Interviewer: The target is a carboxymuconolactone decarboxylase-like domain-containing protein from Paenibacillaceae: MSLRINHYQANSAAYEAMMALEAFVKKSGLDRDLYELIKLRVSQINGCSFCIDKHGKDMLKNGESIDRILLLTVWREVDLYSDKEKAVLELTEHLTNISEAGVPDHVYSQVRAHFDEKQYIDLIMAVNTINCWNRLGIATGMSPGCFVR

The starting minibinder is: DDSDNFGFSSSMTDDEIALLRKAARFFRAHMRDDGDEGNPDYLDFLDALRNGTANEAYEALFRFF

Co-folded model of the target and the binder:
Amino acid sequence: MSLRINHYQANSAAYEAMMALEAFVKKSGLDRDLYELIKLRVSQINGCSFCIDKHGKDMLKNGESIDRILLLTVWREVDLYSDKEKAVLELTEHLTNISEAGVPDHVYSQVRAHFDEKQYIDLIMAVNTINCWNRLGIATGMSPGCFVR
Amino acid sequence: DDSDNFGFSSSMTDDEIALLRKAARFFRAHMRDDGDEGNPDYLDFLDALRNGTANEAYEALFRFF
Repeated sequence: MSLRINHYQANSAAYEAMMALEAFVKKSGLDRDLYELIKLRVSQINGCSFCIDKHGKDMLKNGESIDRILLLTVWREVDLYSDKEKAVLELTEHLTNISEAGVPDHVYSQVRAHFDEKQYIDLIMAVNTINCWNRLGIATGMSPGCFVR
Repeated sequence: DDSDNFGFSSSMTDDEIALLRKAARFFRAHMRDDGDEGNPDYLDFLDALRNGTANEAYEALFRFF
């Protein structure tokens, strides 16, 4: 699939707005490995091939287990993630598919066992940020190798 | 070192250079904030500016962020 639009060329201010969101997440102090896990999972749910390729490769390069990367789509079926990571993954799925069930009380409660109220907001913003990148990428035709052509 | 003295490939048009200079300033600011101006992805972006095409530079930019 060829690139539909280069979103930086078309409107660089939109890219800068996205970078303000990235700066927020960076300043929040959210664990970098956890943020990468969120980014990969959201990208799998939304089907953003460019983002899956990027984040999967970045995680591997930074020493993440190939099993944890390959099995993330079925994280419930394997014993590879901590209780803290599972809570975040479940929240991530609900926030991404928010129209299906919102965020049920049990999902909220299990996240709050590991994160305070401020950190809960930071997790929401991390999920929002990658969802916005996915929407930009998908809607503009980004895929692995799209810039080679 | 704070100058806009990025190198740009002769294959790039004036419009491409103007926009990529803005992108380059932005990427450099991010690297300076992180204290990571030696980051290999950033250095690849700079190499794409000097020796590649505009598309190669955008690929590096979008893959990092």

Designer: Every structure and outcome here is a prediction, and nothing rests on measured binding.

Interviewer: Can the binder mutation lysine 22 to asparagine be regarded as beneficial?

Designer: No, it is predicted to be inconsequential. Lys22, in the first helix, hydrogen-bonds to target Ser12 and forms a salt bridge with target Glu16. Asparagine only grazes target Tyr8, so those polar links seem dispensable. The starting design remains our template, the best so far.

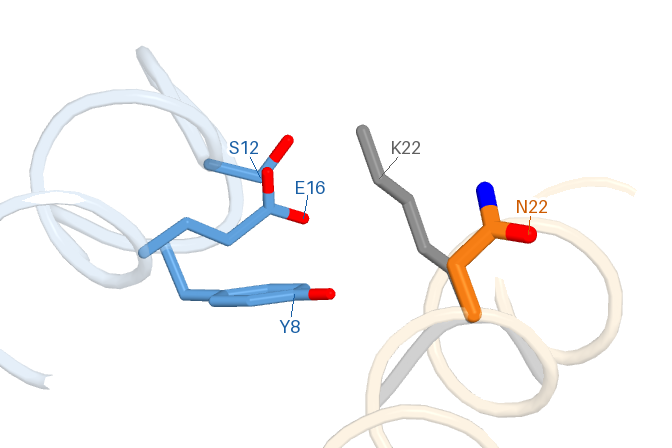
Lysine 22 to asparagine, with the old side chain gray, the new one orange, and target Tyr8, Ser12 and Glu16 blue. The close-ups each come from a single predicted structure, whose polar contacts are dashed; the text follows the consensus of the predictions, so the two can differ.

Interviewer: If the binder carried alanine 23 to glutamate, would predicted binding get stronger?

Designer: No, it is expected to weaken. This first-helix alanine rests against target Tyr8 and makes a backbone hydrogen bond to it. Glutamate cannot be placed reliably, though a long, charged side chain plausibly fits poorly here.

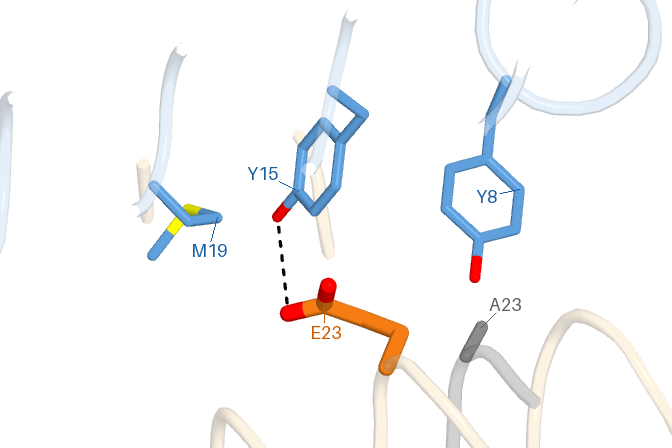
Alanine 23 to glutamate, with target Tyr8, Tyr15 and Met19.

Interviewer: Say what phenylalanine 26 to tyrosine plus phenylalanine 64 to tyrosine does to the interaction.

Designer: Nothing notable; the modelled interaction holds. Binder position 26, in the first helix, loses its packing against target Tyr15, Glu16 and Met19, while position 64, in the third, keeps its backbone hydrogen bond to target Lys54. New contacts elsewhere with target Phe147 and Val148 may compensate.

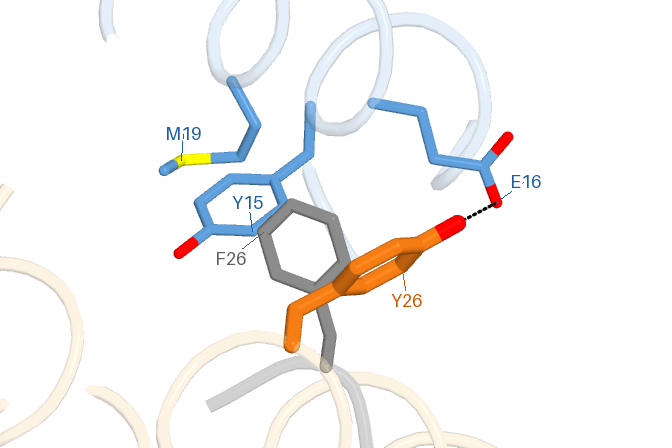
Phenylalanine 26 to tyrosine, with target Tyr15, Glu16 and Met19.

Interviewer: True or false: relative to the template, phenylalanine 26 to lysine with aspartate 34 to valine would favor binding.

Designer: True, and the predicted gain is large. Binder Lys26 lies against target Glu16. Further along the helix, Val34 trades a salt bridge with the target's Lys26 for packing against that residue and target Ala23. Binder Phe27 gains contact with target Met19, and binder His30 with target Glu22 and Ala23. The helix may sit better overall, but neither mutation can be credited alone. Both enter the template.

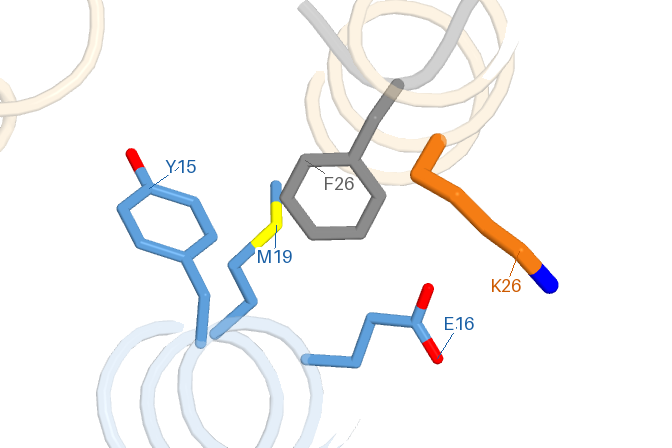
Phenylalanine 26 to lysine, with target Tyr15, Glu16 and Met19.

Interviewer: Can asparagine 55 to glutamate be considered beneficial?

Designer: No, it makes little predicted difference. Third-helix Asn55 packs against target Phe147 and hydrogen-bonds to its backbone. Glutamate hardly reaches that residue, suggesting the bond is not essential.

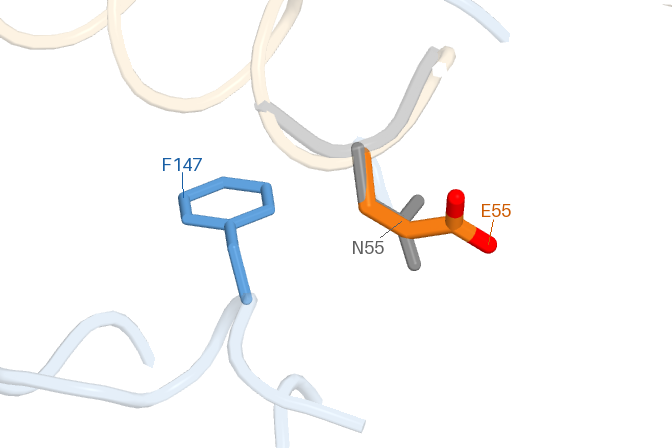
Asparagine 55 to glutamate, with target Phe147.

Interviewer: With phenylalanine 62 to tryptophan, would modelled binding get stronger?

Designer: No, it is predicted to weaken greatly. Third-helix Phe62 nestles among target Asn6, His7, Tyr8, Tyr15, Met142 and Phe147. Tryptophan reaches target Phe50 and Trp133, but binder Phe27, Asp36 and Leu61 lose contacts. The larger ring may disturb how the rest of the binder sits.

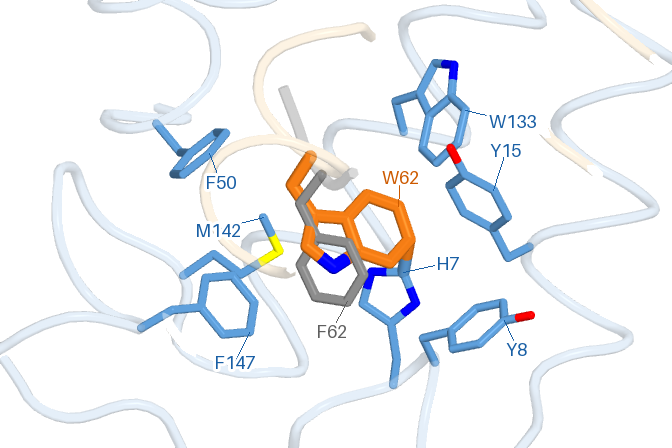
Phenylalanine 62 to tryptophan, with target residues including Tyr15, Phe50 and Trp133.

Interviewer: What does arginine 63 to leucine do to the interaction?

Designer: Nothing notable in the prediction. At this third-helix position, leucine gives up the salt bridge to target Asp53 but preserves the packing against target Phe50 and Lys54 and the backbone hydrogen bond to the latter. Those may matter more than the charge.

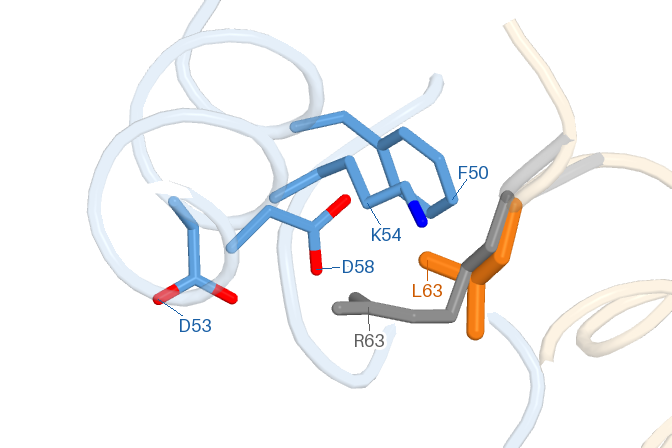
Arginine 63 to leucine, with target Phe50, Asp53, Lys54 and Asp58.

Interviewer: True or false: aspartate 41 to proline with phenylalanine 62 to tyrosine would favor binding.

Designer: False; the pair is predicted to disfavor it. Proline removes a salt bridge to target Lys54 and could strain the binder's second helix. Tyr62 adds hydrogen bonds to target Asn6, His7 and Tyr8, which may not repay the cost of burying a hydroxyl. Either mutation could be responsible.

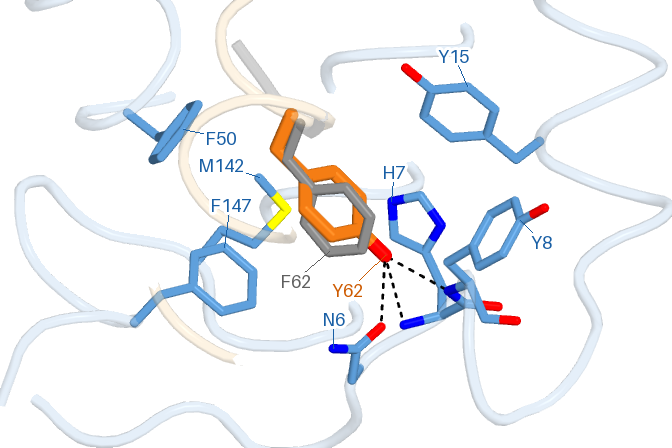
Phenylalanine 62 to tyrosine, with target residues including Asn6, His7 and Tyr8.

Interviewer: Can valine 34 to glycine with glutamate 59 to valine be regarded as beneficial?

Designer: No, the computed effect is strongly detrimental. Glycine gives up valine's packing against target Ala23 and Lys26, and generally destabilizes helices. Third-helix Val59 still meets target Phe147. That points toward the glycine, although this round does not separate the two.

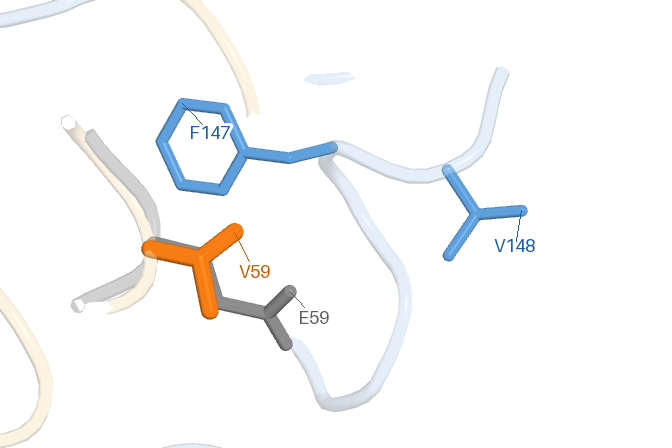
Glutamate 59 to valine, with target Phe147 and Val148.

Interviewer: If the binder carried lysine 26 to arginine, would predicted binding strengthen?

Designer: No, it is expected to stay about the same. Arginine keeps the packing against target Glu16 and adds a salt bridge to it. Meanwhile binder Arg63 loses its bridge to target Asp53, possibly cancelling any gain.

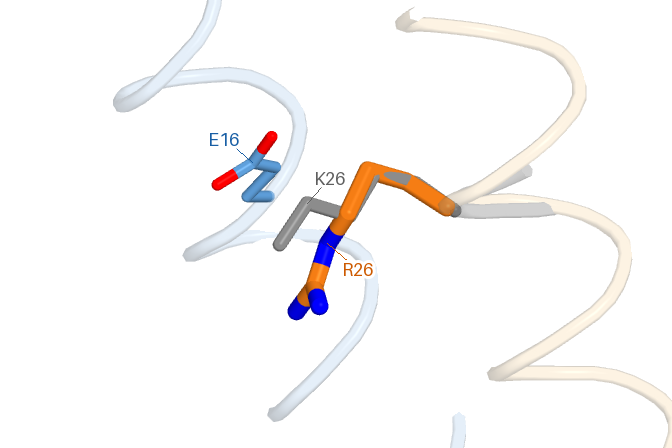
Lysine 26 to arginine, with target Glu16.

Interviewer: Say what lysine 22 to glutamine plus aspartate 33 to tryptophan does.

Designer: The predicted interaction simply holds. Gln22 hydrogen-bonds to target Glu16 as well as Ser12, while Trp33, also in the first helix, replaces a salt bridge to target Lys27 with packing. It looks like an even exchange.

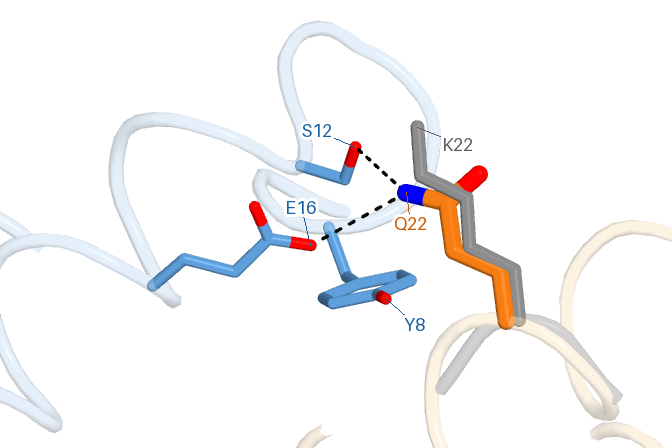
Lysine 22 to glutamine, with target Tyr8, Ser12 and Glu16.

Interviewer: True or false: aspartate 41 to asparagine would favor binding.

Designer: True, according to the prediction. Binder Asp41 forms a salt bridge with target Lys54 but also sits near the negatively charged target Asp58. Neutral, similarly sized asparagine only brushes both, so relief from repulsion plausibly outweighs the lost bridge. Binder Lys26 also gains packing against target Met19, and binder Phe27 against target Tyr15. Asn41 joins the template.

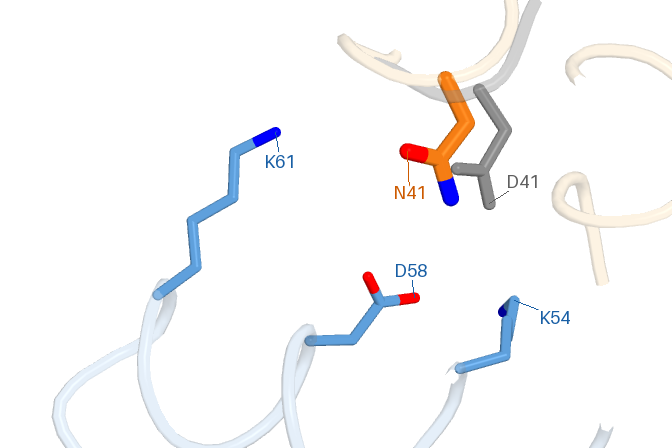
Aspartate 41 to asparagine, with target Lys54, Asp58 and Lys61.

Interviewer: Can asparagine 55 to glycine be counted as beneficial?

Designer: No, it is inconsequential in the model. The hydrogen bond and most of the packing with target Phe147 disappear, but binder Glu59 picks up a bond to the backbone of target Gly145, perhaps making up the difference.

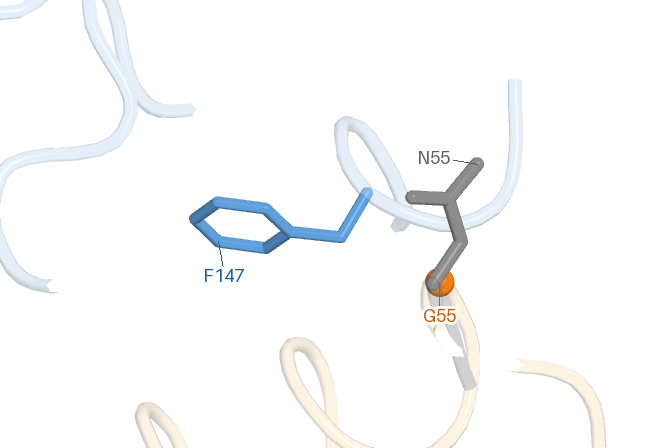
Asparagine 55 to glycine, with target Phe147.

Interviewer: With aspartate 33 to glutamine and glutamate 59 to phenylalanine, would computed binding get stronger?

Designer: No, it is predicted to weaken. Gln33 touches target Lys27 without the former salt bridge. Phe59 packs against target Phe50 and Phe147, where glutamate met Phe147 and Val148. Binder Lys26, Phe27 and Asp36 lose packing contacts, which may explain the decline, but neither mutation is isolated.

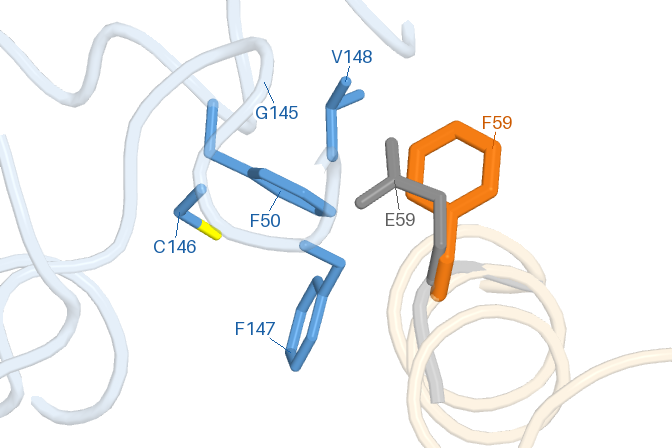
Glutamate 59 to phenylalanine, with target residues including Phe50, Phe147 and Val148.

Interviewer: Say what phenylalanine 64 to isoleucine does to the interaction.

Designer: It tightens the predicted interaction. Phenylalanine only skims target Tyr15 and Lys54, and isoleucine only the latter, so direct contacts do not explain it. Elsewhere, binder Glu59 gains a hydrogen bond to the backbone of target Gly145, while hydrogen bonds to target Tyr8, Ser12 and Tyr15 are lost. Ile64 is carried forward.

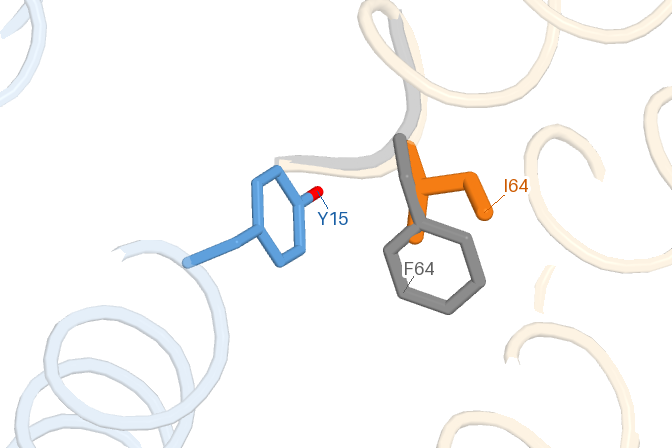
Phenylalanine 64 to isoleucine, with target Tyr15.

Interviewer: True or false: arginine 63 to asparagine with isoleucine 64 to tryptophan would favor binding.

Designer: False; they are predicted to disfavor it heavily. Asn63 loses the packing against target Phe50 and the salt bridge to target Asp53. Trp64 reaches target Tyr15, Met19 and Glu22, yet binder Phe27, Asn41 and Asn55 lose contacts. Since Leu63 did without the bridge earlier, lost packing or tryptophan's bulk seems the likelier cause.

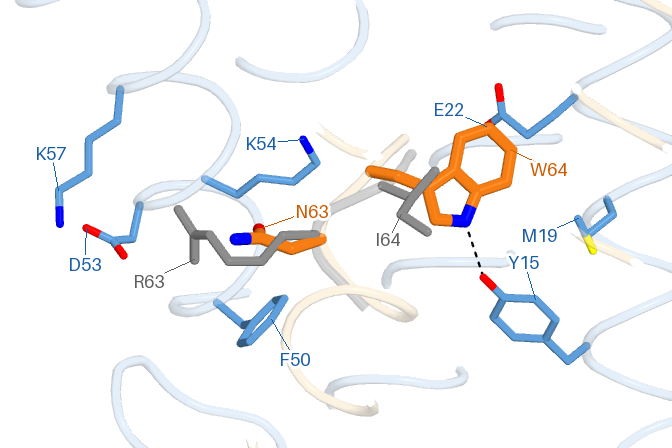
Arginine 63 to asparagine and isoleucine 64 to tryptophan, with target residues including Tyr15, Met19, Phe50 and Asp53.

Interviewer: On the current template, can phenylalanine 62 to tryptophan be regarded as beneficial?

Designer: No, it is again predicted to be detrimental. Tryptophan hydrogen-bonds to target His7 and reaches target Trp133 and Leu136, but leaves target Asn6, Tyr8 and Tyr15. The pocket's shape apparently suits phenylalanine better.

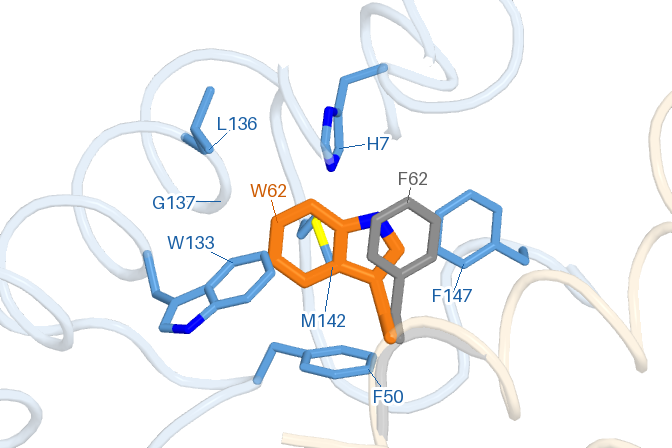
Phenylalanine 62 to tryptophan, with target residues including His7, Trp133 and Leu136.

Interviewer: If the binder carried aspartate 36 to asparagine and glutamate 59 to aspartate, would predicted binding strengthen?

Designer: No, it is expected to stay about level. Asn36, in a loop, keeps the packing against target Lys26 without the salt bridge. The shorter Asp59 loses hydrogen bonds to the backbone of target Gly145 and Phe147 but lies against target Phe147 and Val148. The remaining packing may suffice.

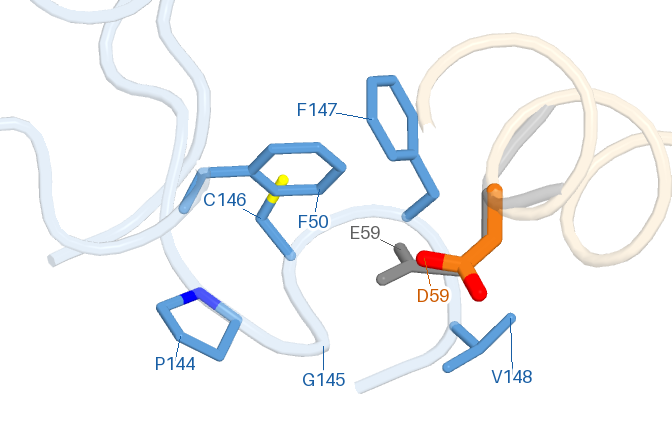
Glutamate 59 to aspartate, with target residues including Gly145, Phe147 and Val148.

Interviewer: What does lysine 22 to phenylalanine do to the interaction?

Designer: Nothing notable is predicted. In this template, binder Lys22 has only glancing contact with target Tyr8 and Ser12. Phenylalanine merely brushes those and target Glu16, consistent with a peripheral position.

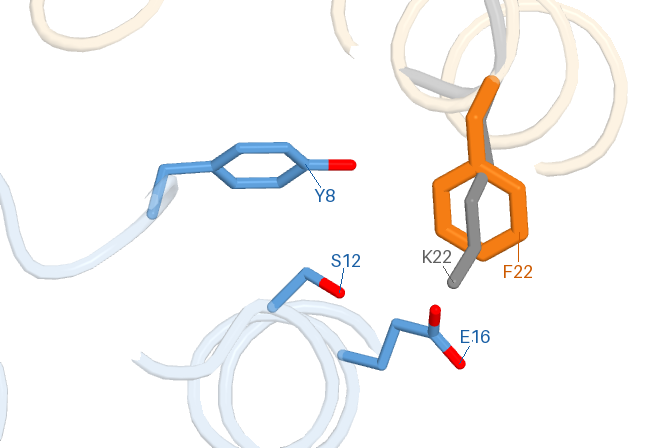
Lysine 22 to phenylalanine, with target Tyr8, Ser12 and Glu16.

Interviewer: Which design comes out best overall?

Designer: The one combining phenylalanine 26 to lysine, aspartate 34 to valine, aspartate 41 to asparagine and phenylalanine 64 to isoleucine. It is predicted to be far better than the start, with a confidently modelled interface. Its sequence is: DDSDNFGFSSSMTDDEIALLRKAARKFRAHMRDVGDEGNPNYLDFLDALRNGTANEAYEALFRIF

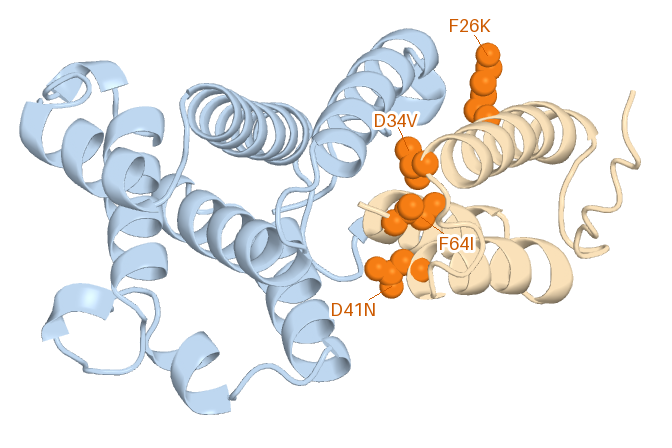
The final complex, with the target pale blue, the binder pale orange, and side chains that differ from the start as orange spheres.

Interviewer: What does this target want from a binder?

Designer: The predictions favor phenylalanine at binder position 62, in the largely aromatic pocket around target His7, Tyr8, Tyr15, Phe50 and Phe147. Binder Tyr58, Leu61 and Phe65 extend that packing, and Phe27 and His30 cover target Met19, though none of these is varied here.

Along the binder's first helix, they favor a small alanine at 23, and lysine at 26 paired with valine at 34. Elsewhere they favor a neutral amide at 41 near target Asp58, a side chain at 63 that reaches target Phe50, such as arginine or leucine, and isoleucine over phenylalanine at 64. Binder positions 22 and 55 tolerate varied replacements.

The predictions argue against glutamate at 23 and tryptophan at 62. Glycine at 34, proline at 41, tyrosine at 62, glutamine at 33, valine or phenylalanine at 59, asparagine at 63 and tryptophan at 64 are also suspect, but each appears only in a pair. Above all, they discourage bulk that gains local contacts at the expense of existing packing.